Shaping an antibody against a RelE/StbE toxin

The antibody covers a mostly helical face of a RelE/StbE family addiction module toxin from Pseudomonadota, together with the strand near the toxin's N terminus. Every structure and effect described here is computed, and none comes from a binding experiment.

Target sequence: MAYSIQIKPSAQKDLLKLPPQNQTRLLDAIQTLSVNPRPSGIKKLQEHELYRLRVGDYRIIYAIQDQELLILVATIGHRKDVYRR

Starting antibody: VH: EVQLQESGPSLVKPSQTLSLTCSVTGDSLTSDPWSWIRKFPGNKLEYMGYIDYEGAAYYHPSLKSRISITRDTSKNQYYLQLNSVTTEDTATYYCASFYRGVWGAGTTVTVSS VL: DIVLTQSPATLSVTPGDSVSLSCRASQSIQFLLHWYQQKSHESPRLLIKYMPYRASGIPSRFSGSGSGTDFTLSINSVETEDFGMYFCQQRGKHPYTFGGGTKLEIK

Predicted complex (target, then binder):
Amino acid sequence: MAYSIQIKPSAQKDLLKLPPQNQTRLLDAIQTLSVNPRPSGIKKLQEHELYRLRVGDYRIIYAIQDQELLILVATIGHRKDVYRR
Amino acid sequence: EVQLQESGPSLVKPSQTLSLTCSVTGDSLTSDPWSWIRKFPGNKLEYMGYIDYEGAAYYHPSLKSRISITRDTSKNQYYLQLNSVTTEDTATYYCASFYRGVWGAGTTVTVSS
Amino acid sequence: DIVLTQSPATLSVTPGDSVSLSCRASQSIQFLLHWYQQKSHESPRLLIKYMPYRASGIPSRFSGSGSGTDFTLSINSVETEDFGMYFCQQRGKHPYTFGGGTKLEIK
Repeated sequence: MAYSIQIKPSAQKDLLKLPPQNQTRLLDAIQTLSVNPRPSGIKKLQEHELYRLRVGDYRIIYAIQDQELLILVATIGHRKDVYRR
Repeated sequence: EVQLQESGPSLVKPSQTLSLTCSVTGDSLTSDPWSWIRKFPGNKLEYMGYIDYEGAAYYHPSLKSRISITRDTSKNQYYLQLNSVTTEDTATYYCASFYRGVWGAGTTVTVSS
Repeated sequence: DIVLTQSPATLSVTPGDSVSLSCRASQSIQFLLHWYQQKSHESPRLLIKYMPYRASGIPSRFSGSGSGTDFTLSINSVETEDFGMYFCQQRGKHPYTFGGGTKLEIK
């Protein structure tokens, strides 16, 4: 069952600030979550039912809503910045 | 560079099973998901489904009861089966990479008695 | 299913003209839209991936704009090799769907 992708507006703004090649790389990784919402190498964060996917120096923080078949991308950013929110 | 090529019969009788093969070169089947897409007369495109990294298949809901997508990683091929075809299944069938937007040349299949 | 409506159905232009092709989605897909070109007897060619990013090797005269529901493919100074069919595809919600296409033809 394939999942739909929704990217939170603040995450969209942060993504668009990055260099173009990183934007495409991150969008490919996000699209991969629609195929497999729990790929190897993700980490479940202790609170809020969130997951973290690594893409080089960047992190994608997202939620999985299995009943709605929805991936909600909450935060995208550099590893040193993403956890301050 | 990734290349895809479809093969199979060009004519299938109604009620029979349409079987197509996609041969992939330039990358492994386990590196990407792989899609089947068809174009009907009149240029309407329909995304039929895909097979993922682990061999699980996902189908368009309207086709779910009669479609099967499988693979053989040792041959680097993946397959489409469409059961119980009708003349409405006459189309050009494409295999394609899920992310890279690389398509095969397409194979035209006519369903006719 | 998300319906993608492409307009116009046909665009007749002279080489050197600049044109815009429209793709409108029935509900928001953010910027998860691809643009394809298909010439006669050829496989589709990816032009724009995840609006607005040009795919590798695509000339700079092609550009994409828009987000949400309203998307445009622009071709600045059409060349003779550009004539053919153009399709949009949404990648935001299953099942993935295509627009009906725009034919770009020589005037």

Numbering runs sequentially along each chain. Antibody residues are marked VH or VL, and unmarked residues belong to the target. Each mutant is built on and compared with the template, the best design so far.

Problem: What does VL Y50F + VL Y53L do to the starting antibody?

Solution: It brings a large predicted loss. In the template, VL Y50 lies against target L27 and D28 and hydrogen bonds to D28, while VL Y53 hydrogen bonds to Q23. Neither replacement has a hydroxyl, which may matter on this partly polar helix, but the mutant cannot be placed reliably enough to tell.

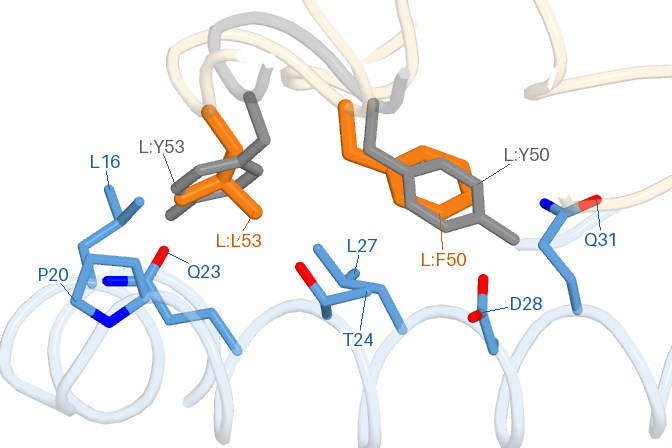
VL Y50F and VL Y53L near target Q23, L27 and D28, with old side chains gray, new ones orange and target residues blue. Dashes in these pictures mark polar contacts in a single prediction; some don't hold up in repeat predictions, and the text doesn't count them.

Problem: How does VH F98V + VL Q30N fare?

Solution: Predicted affinity decreases sharply. VH F98 rests on target V35, and VL Q30 hydrogen bonds to the backbone of I5 and I7. Both replacements are shorter and may fall out of reach, although the mutant's position is uncertain.

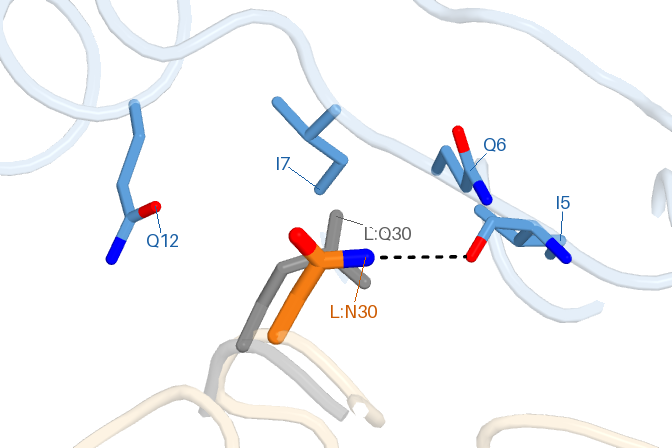
VL Q30N beside target I5, Q6, I7 and Q12.

Problem: What follows from VH Y58F + VH F98L?

Solution: The result is a predicted loss. VH Y58 touches target M1, and VH F98 touches V35. The mutations remove a hydroxyl and an aromatic ring, respectively, but no dependable model shows which matters.

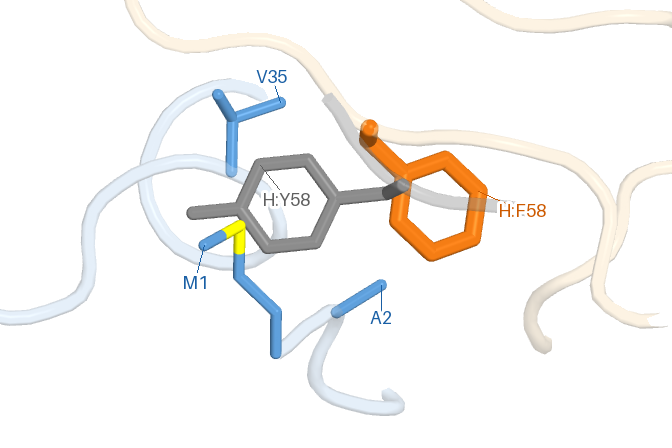
VH Y58F with target M1, A2 and V35.

Problem: What is the effect of VH P33Y + VL Y53H?

Solution: Predicted affinity increases greatly, and this mutant becomes the template. VH P33 had no stable contact, whereas tyrosine reaches target V35, plausibly burying its nonpolar surface. VL H53 keeps the hydrogen bond to Q23 and trades contact with L27 for P20 and T24. Elsewhere, VL H94 gains a hydrogen bond to the Y3 backbone, while VH F98 leaves V35 and VH Y99 loosens its hold on T32. Either mutation could account for the gain.

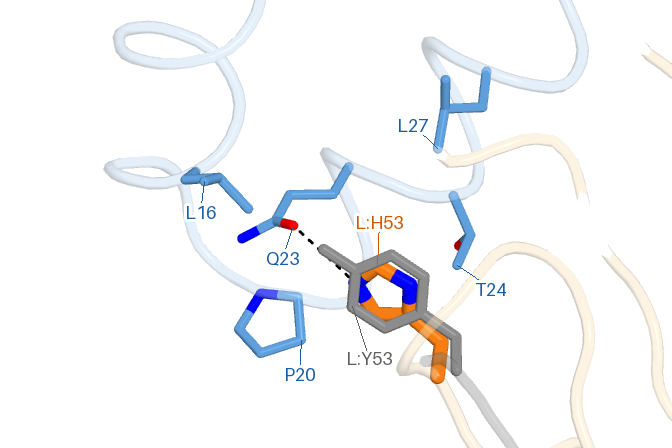
VL Y53H among target P20, Q23, T24 and L27.

Problem: How does the template respond to VH Y33D + VL F31T?

Solution: A large predicted loss follows. VH Y33 covers target V35, and VL F31 lies against Q12, L15 and L16. Small polar side chains probably suit these largely nonpolar patches poorly, though no trustworthy complex emerges.

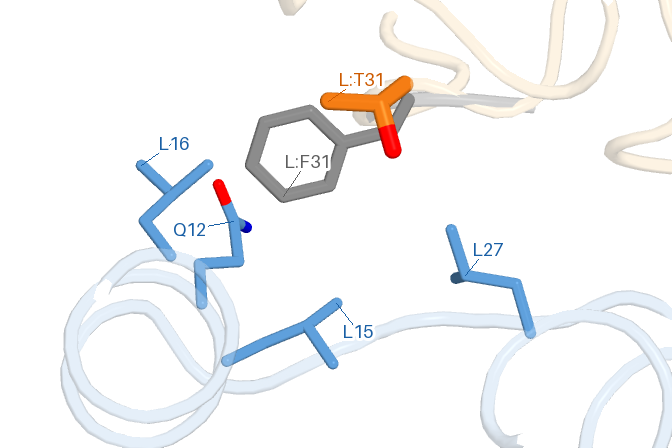
VL F31T, laid onto the template's pose, near target Q12, L15, L16 and L27.

Problem: What happens with VL H53Q + VL Y96S?

Solution: Predicted affinity decreases steeply. The template hydrogen bonds to target Q23 through VL H53 and to Q31 through VL Y96. Glutamine lacks histidine's flat ring, and serine has far less reach than tyrosine. These are only possible causes, since the mutant's placement is unresolved.

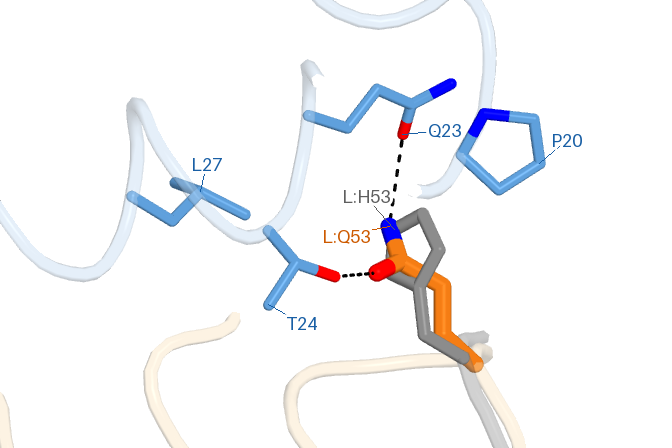
VL H53Q near target P20, Q23, T24 and L27.

Problem: Where does VH Y99L + VL H94Y leave the design?

Solution: Predicted affinity is about unchanged, and the template stays. VH L99 still touches target Q31 but lacks tyrosine's contact with D28 and hydrogen bond to T32. VL Y94 stays against A2 without the bond to the Y3 backbone, and VL Y96 loses its bond to Q31. VH F98 returns to V35, which may compensate.

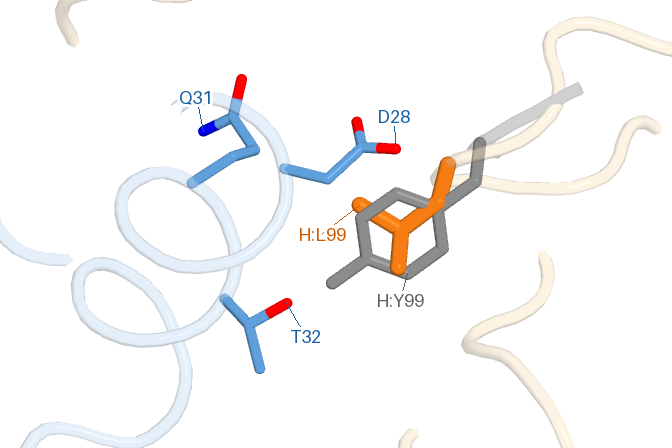
VH Y99L beside target D28, Q31 and T32.

Problem: What comes of VL Y50W + VL H53R?

Solution: The predicted loss is large. VL Y50 and VL H53 sit along one target helix, hydrogen bonding to D28 and Q23. Bulkier tryptophan and longer arginine may not fit there, but the modelled complex is too uncertain to confirm this.

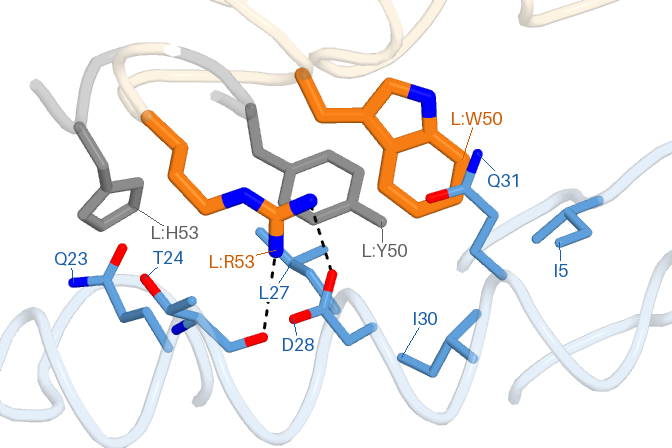
VL Y50W and VL H53R near target Q23, T24, L27, D28 and Q31.

Problem: What does VH F98Y + VL L32K do?

Solution: Predicted affinity decreases greatly, with no well-defined binding position. In the template, VH F98 touches target Q31, and VL L32 sits against I5. Burying lysine's charge beside an isoleucine would be costly, though the added VH hydroxyl may contribute too.

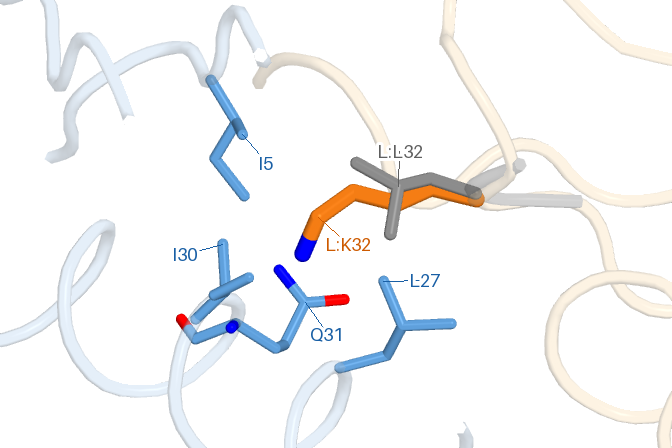
VL L32K, laid onto the template's pose, near target I5, L27, I30 and Q31.

Problem: How does VH Y33H + VL K93A compare?

Solution: It gives a predicted loss. VH H33 only grazes target V35, which tyrosine covered, and VL A93 scarcely reaches S4, where lysine rested. Hydrogen bonds from VL H94 to Y3 and VL Y96 to Q31 also disappear. VH Y58 picks up V35, apparently not enough to offset the smaller side chains.

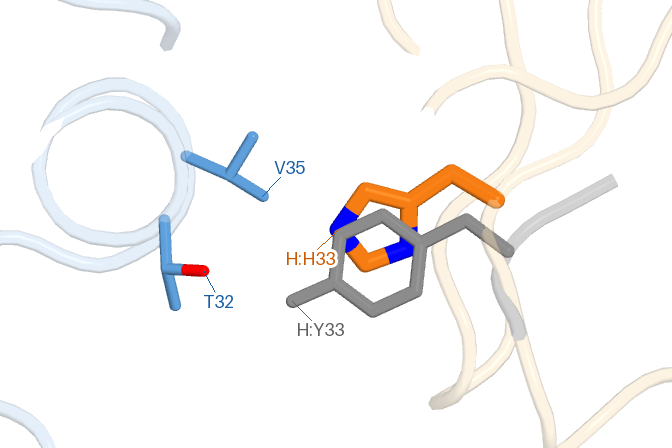
VH Y33H beside target T32 and V35.

Problem: What results from VH Y33F + VH F98L?

Solution: Predicted affinity decreases. VH F33 keeps target V35 and adds T32, but VH L98 loses Q31 and finds no lasting partner. VH Y99 also loses its hydrogen bond to T32, while VL Q30 gains bonds to I5 and Q12. Both mutants containing VH F98L fare worse, suggesting that this ring matters, though neither isolates it.

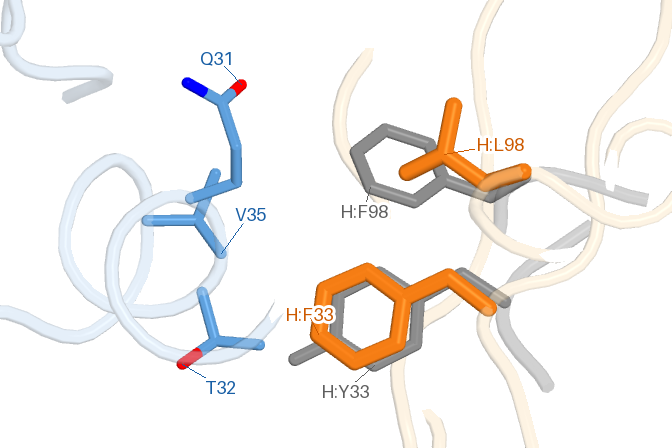
VH Y33F and VH F98L with target Q31, T32 and V35.

Problem: What is the outcome of VH Y99L + VL F31L?

Solution: There is a predicted gain, and both mutations enter the template. VH L99 lies against target D28, Q31 and T32 without tyrosine's hydrogen bond. VL L31 keeps L16 but gives up Q12 and L15. VH F98 regains V35, and VL K49 and VL Y50 reach T24, so the smaller side chains may let their neighbors settle closer. VH Y99L gave no gain alongside VL H94Y, so its partner mutation appears to matter.

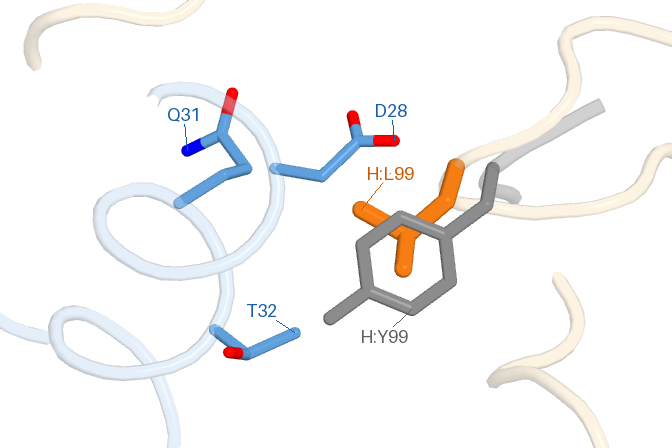
VH Y99L against target D28, Q31 and T32.

Problem: How does VL Y50R + VL G92Y turn out?

Solution: It causes a large predicted loss, and the mutant has no reliable placement. VL Y50 spans target T24, L27 and D28, while VL G92 makes a backbone-to-backbone hydrogen bond with I5. Arginine could pair with D28 but sacrifices the ring, and a bulky replacement for glycine may disrupt the close backbone approach.

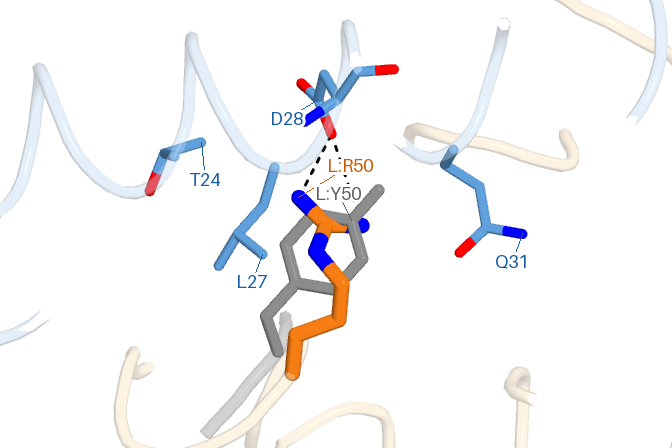
VL Y50R near target T24, L27, D28 and Q31.

Problem: What changes with VL L32Q + VL R91I?

Solution: Predicted affinity decreases sharply. VL Q32 still touches target I5 and adds a hydrogen bond to Q31. VL I91 keeps its backbone bond to Q31 but loses arginine's side-chain bond. VH F98 leaves V35, and VH L99 leaves D28 and Q31. A polar group beside I5 may be costly, but the contacts do not settle the cause.

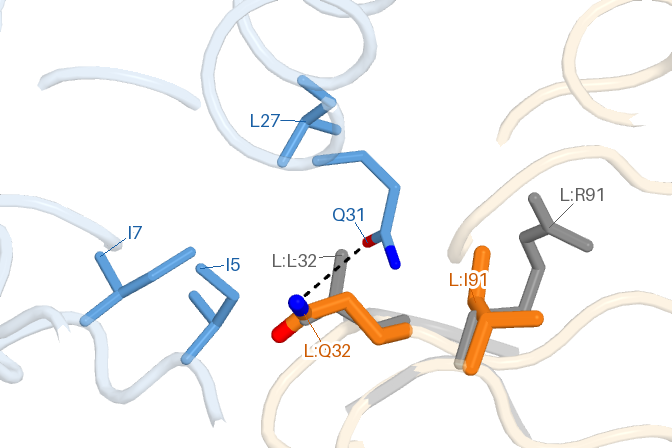
VL L32Q and VL R91I among target I5, I7, L27 and Q31.

Problem: What about VL L31I + VL R91T?

Solution: Predicted affinity holds roughly steady, so neither mutation is kept. VL I31 touches target L27 instead of L16, exchanging one nonpolar partner for another. VL T91 packs less than arginine but retains both backbone and side-chain hydrogen bonding to Q31, suggesting that positive charge is dispensable here.

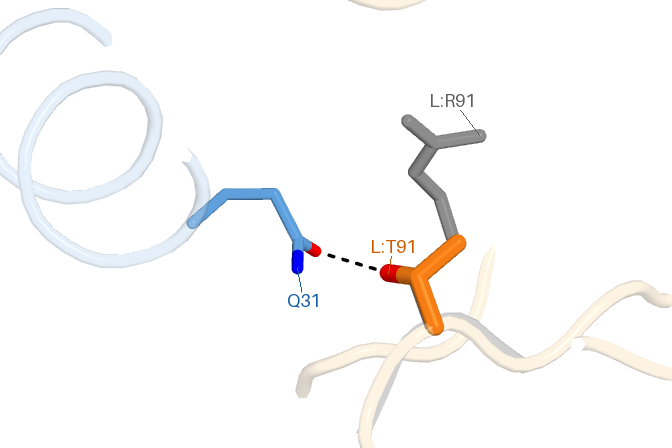
VL R91T beside target Q31.

Problem: What does VH D52F + VL P52M bring?

Solution: Predicted affinity increases, making this the template. VH D52 hardly reached target V35, whereas phenylalanine sits against it. VL M52 reaches L16, where proline made no consistent contact. Both add nonpolar contact, a plausible source of the shared gain. VL L31 shifts from L16 to L27, and VL Y50 adds hydrogen bonds to the L27 and D28 backbone, although VL R91 loses its side-chain bond to Q31.

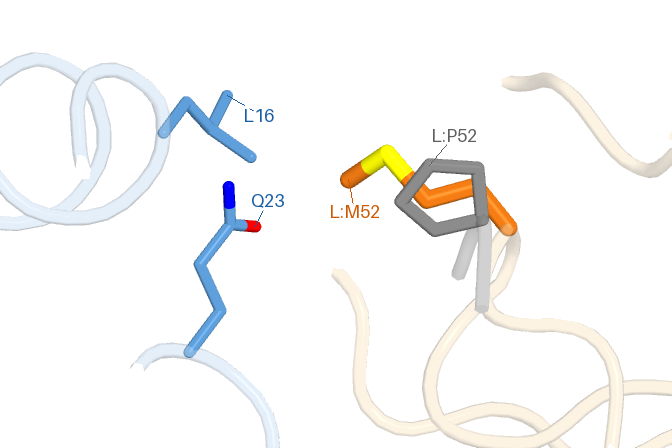
VL P52M near target L16 and Q23.

Problem: How does VH L99S + VL Y50H perform?

Solution: The mutant shows a large predicted loss. VH S99 no longer holds target D28, Q31 or T32. VL H50 keeps L27 and the hydrogen bond to D28 but loses T24 and the bonds to the target backbone. Both smaller side chains probably leave the helix less well covered, despite new hydrogen bonds from VL Q30.

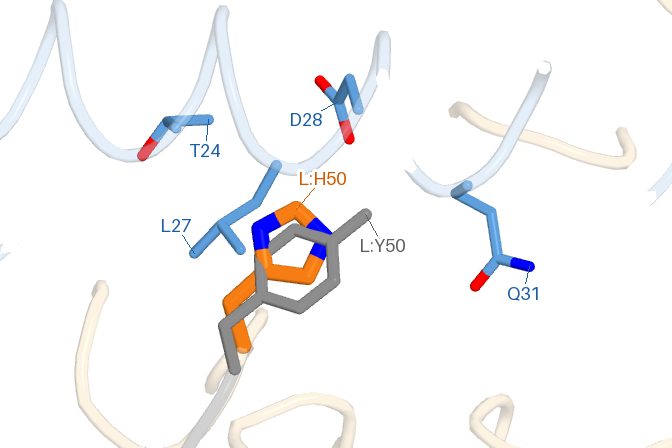
VL Y50H near target T24, L27, D28 and Q31.

The best design overall carries VH P33Y + VH D52F + VH Y99L + VL F31L + VL P52M + VL Y53H. It has a confidently modelled interface and a large predicted gain over the start.

Final antibody: VH: EVQLQESGPSLVKPSQTLSLTCSVTGDSLTSDYWSWIRKFPGNKLEYMGYIFYEGAAYYHPSLKSRISITRDTSKNQYYLQLNSVTTEDTATYYCASFLRGVWGAGTTVTVSS VL: DIVLTQSPATLSVTPGDSVSLSCRASQSIQLLLHWYQQKSHESPRLLIKYMMHRASGIPSRFSGSGSGTDFTLSINSVETEDFGMYFCQQRGKHPYTFGGGTKLEIK

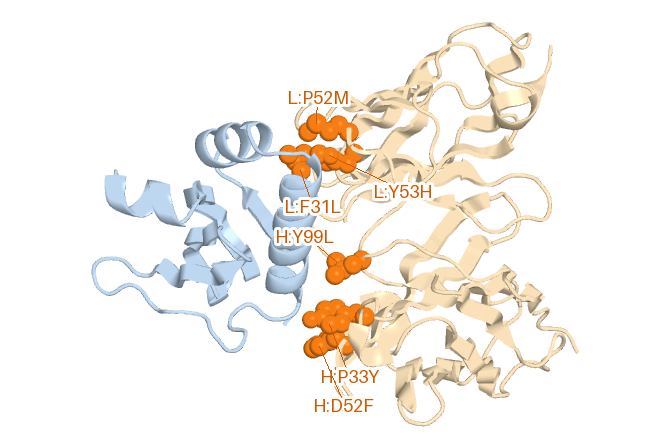
The final complex, with the target pale blue, the antibody pale orange and side chains that differ from the start as orange spheres.

Because mutations come in pairs, preferences at single positions remain inferences. The predictions favor aromatic cover for target V35, supplied by VH Y33, VH Y50, VH F52 and VH F98. They favor aliphatic side chains at VL L32 against I5, VL M52 against L16, VL L31 against L27, and VH L99 along D28, Q31 and T32.

Polar sites call for matched partners: VL H53 for Q23, VL Y50 and the salt-bridging VL K49 for D28, and VL Y96 and the VL R91 backbone for Q31. Near the target's N terminus, the predictions favor keeping VL Q30 and the backbone pairing of VL G92 with I5. They disfavor polar or charged replacements beside nonpolar patches, shrinking VH Y33 or VH F98, and replacing VL Y50, since every mutant altering that tyrosine shows a large predicted loss.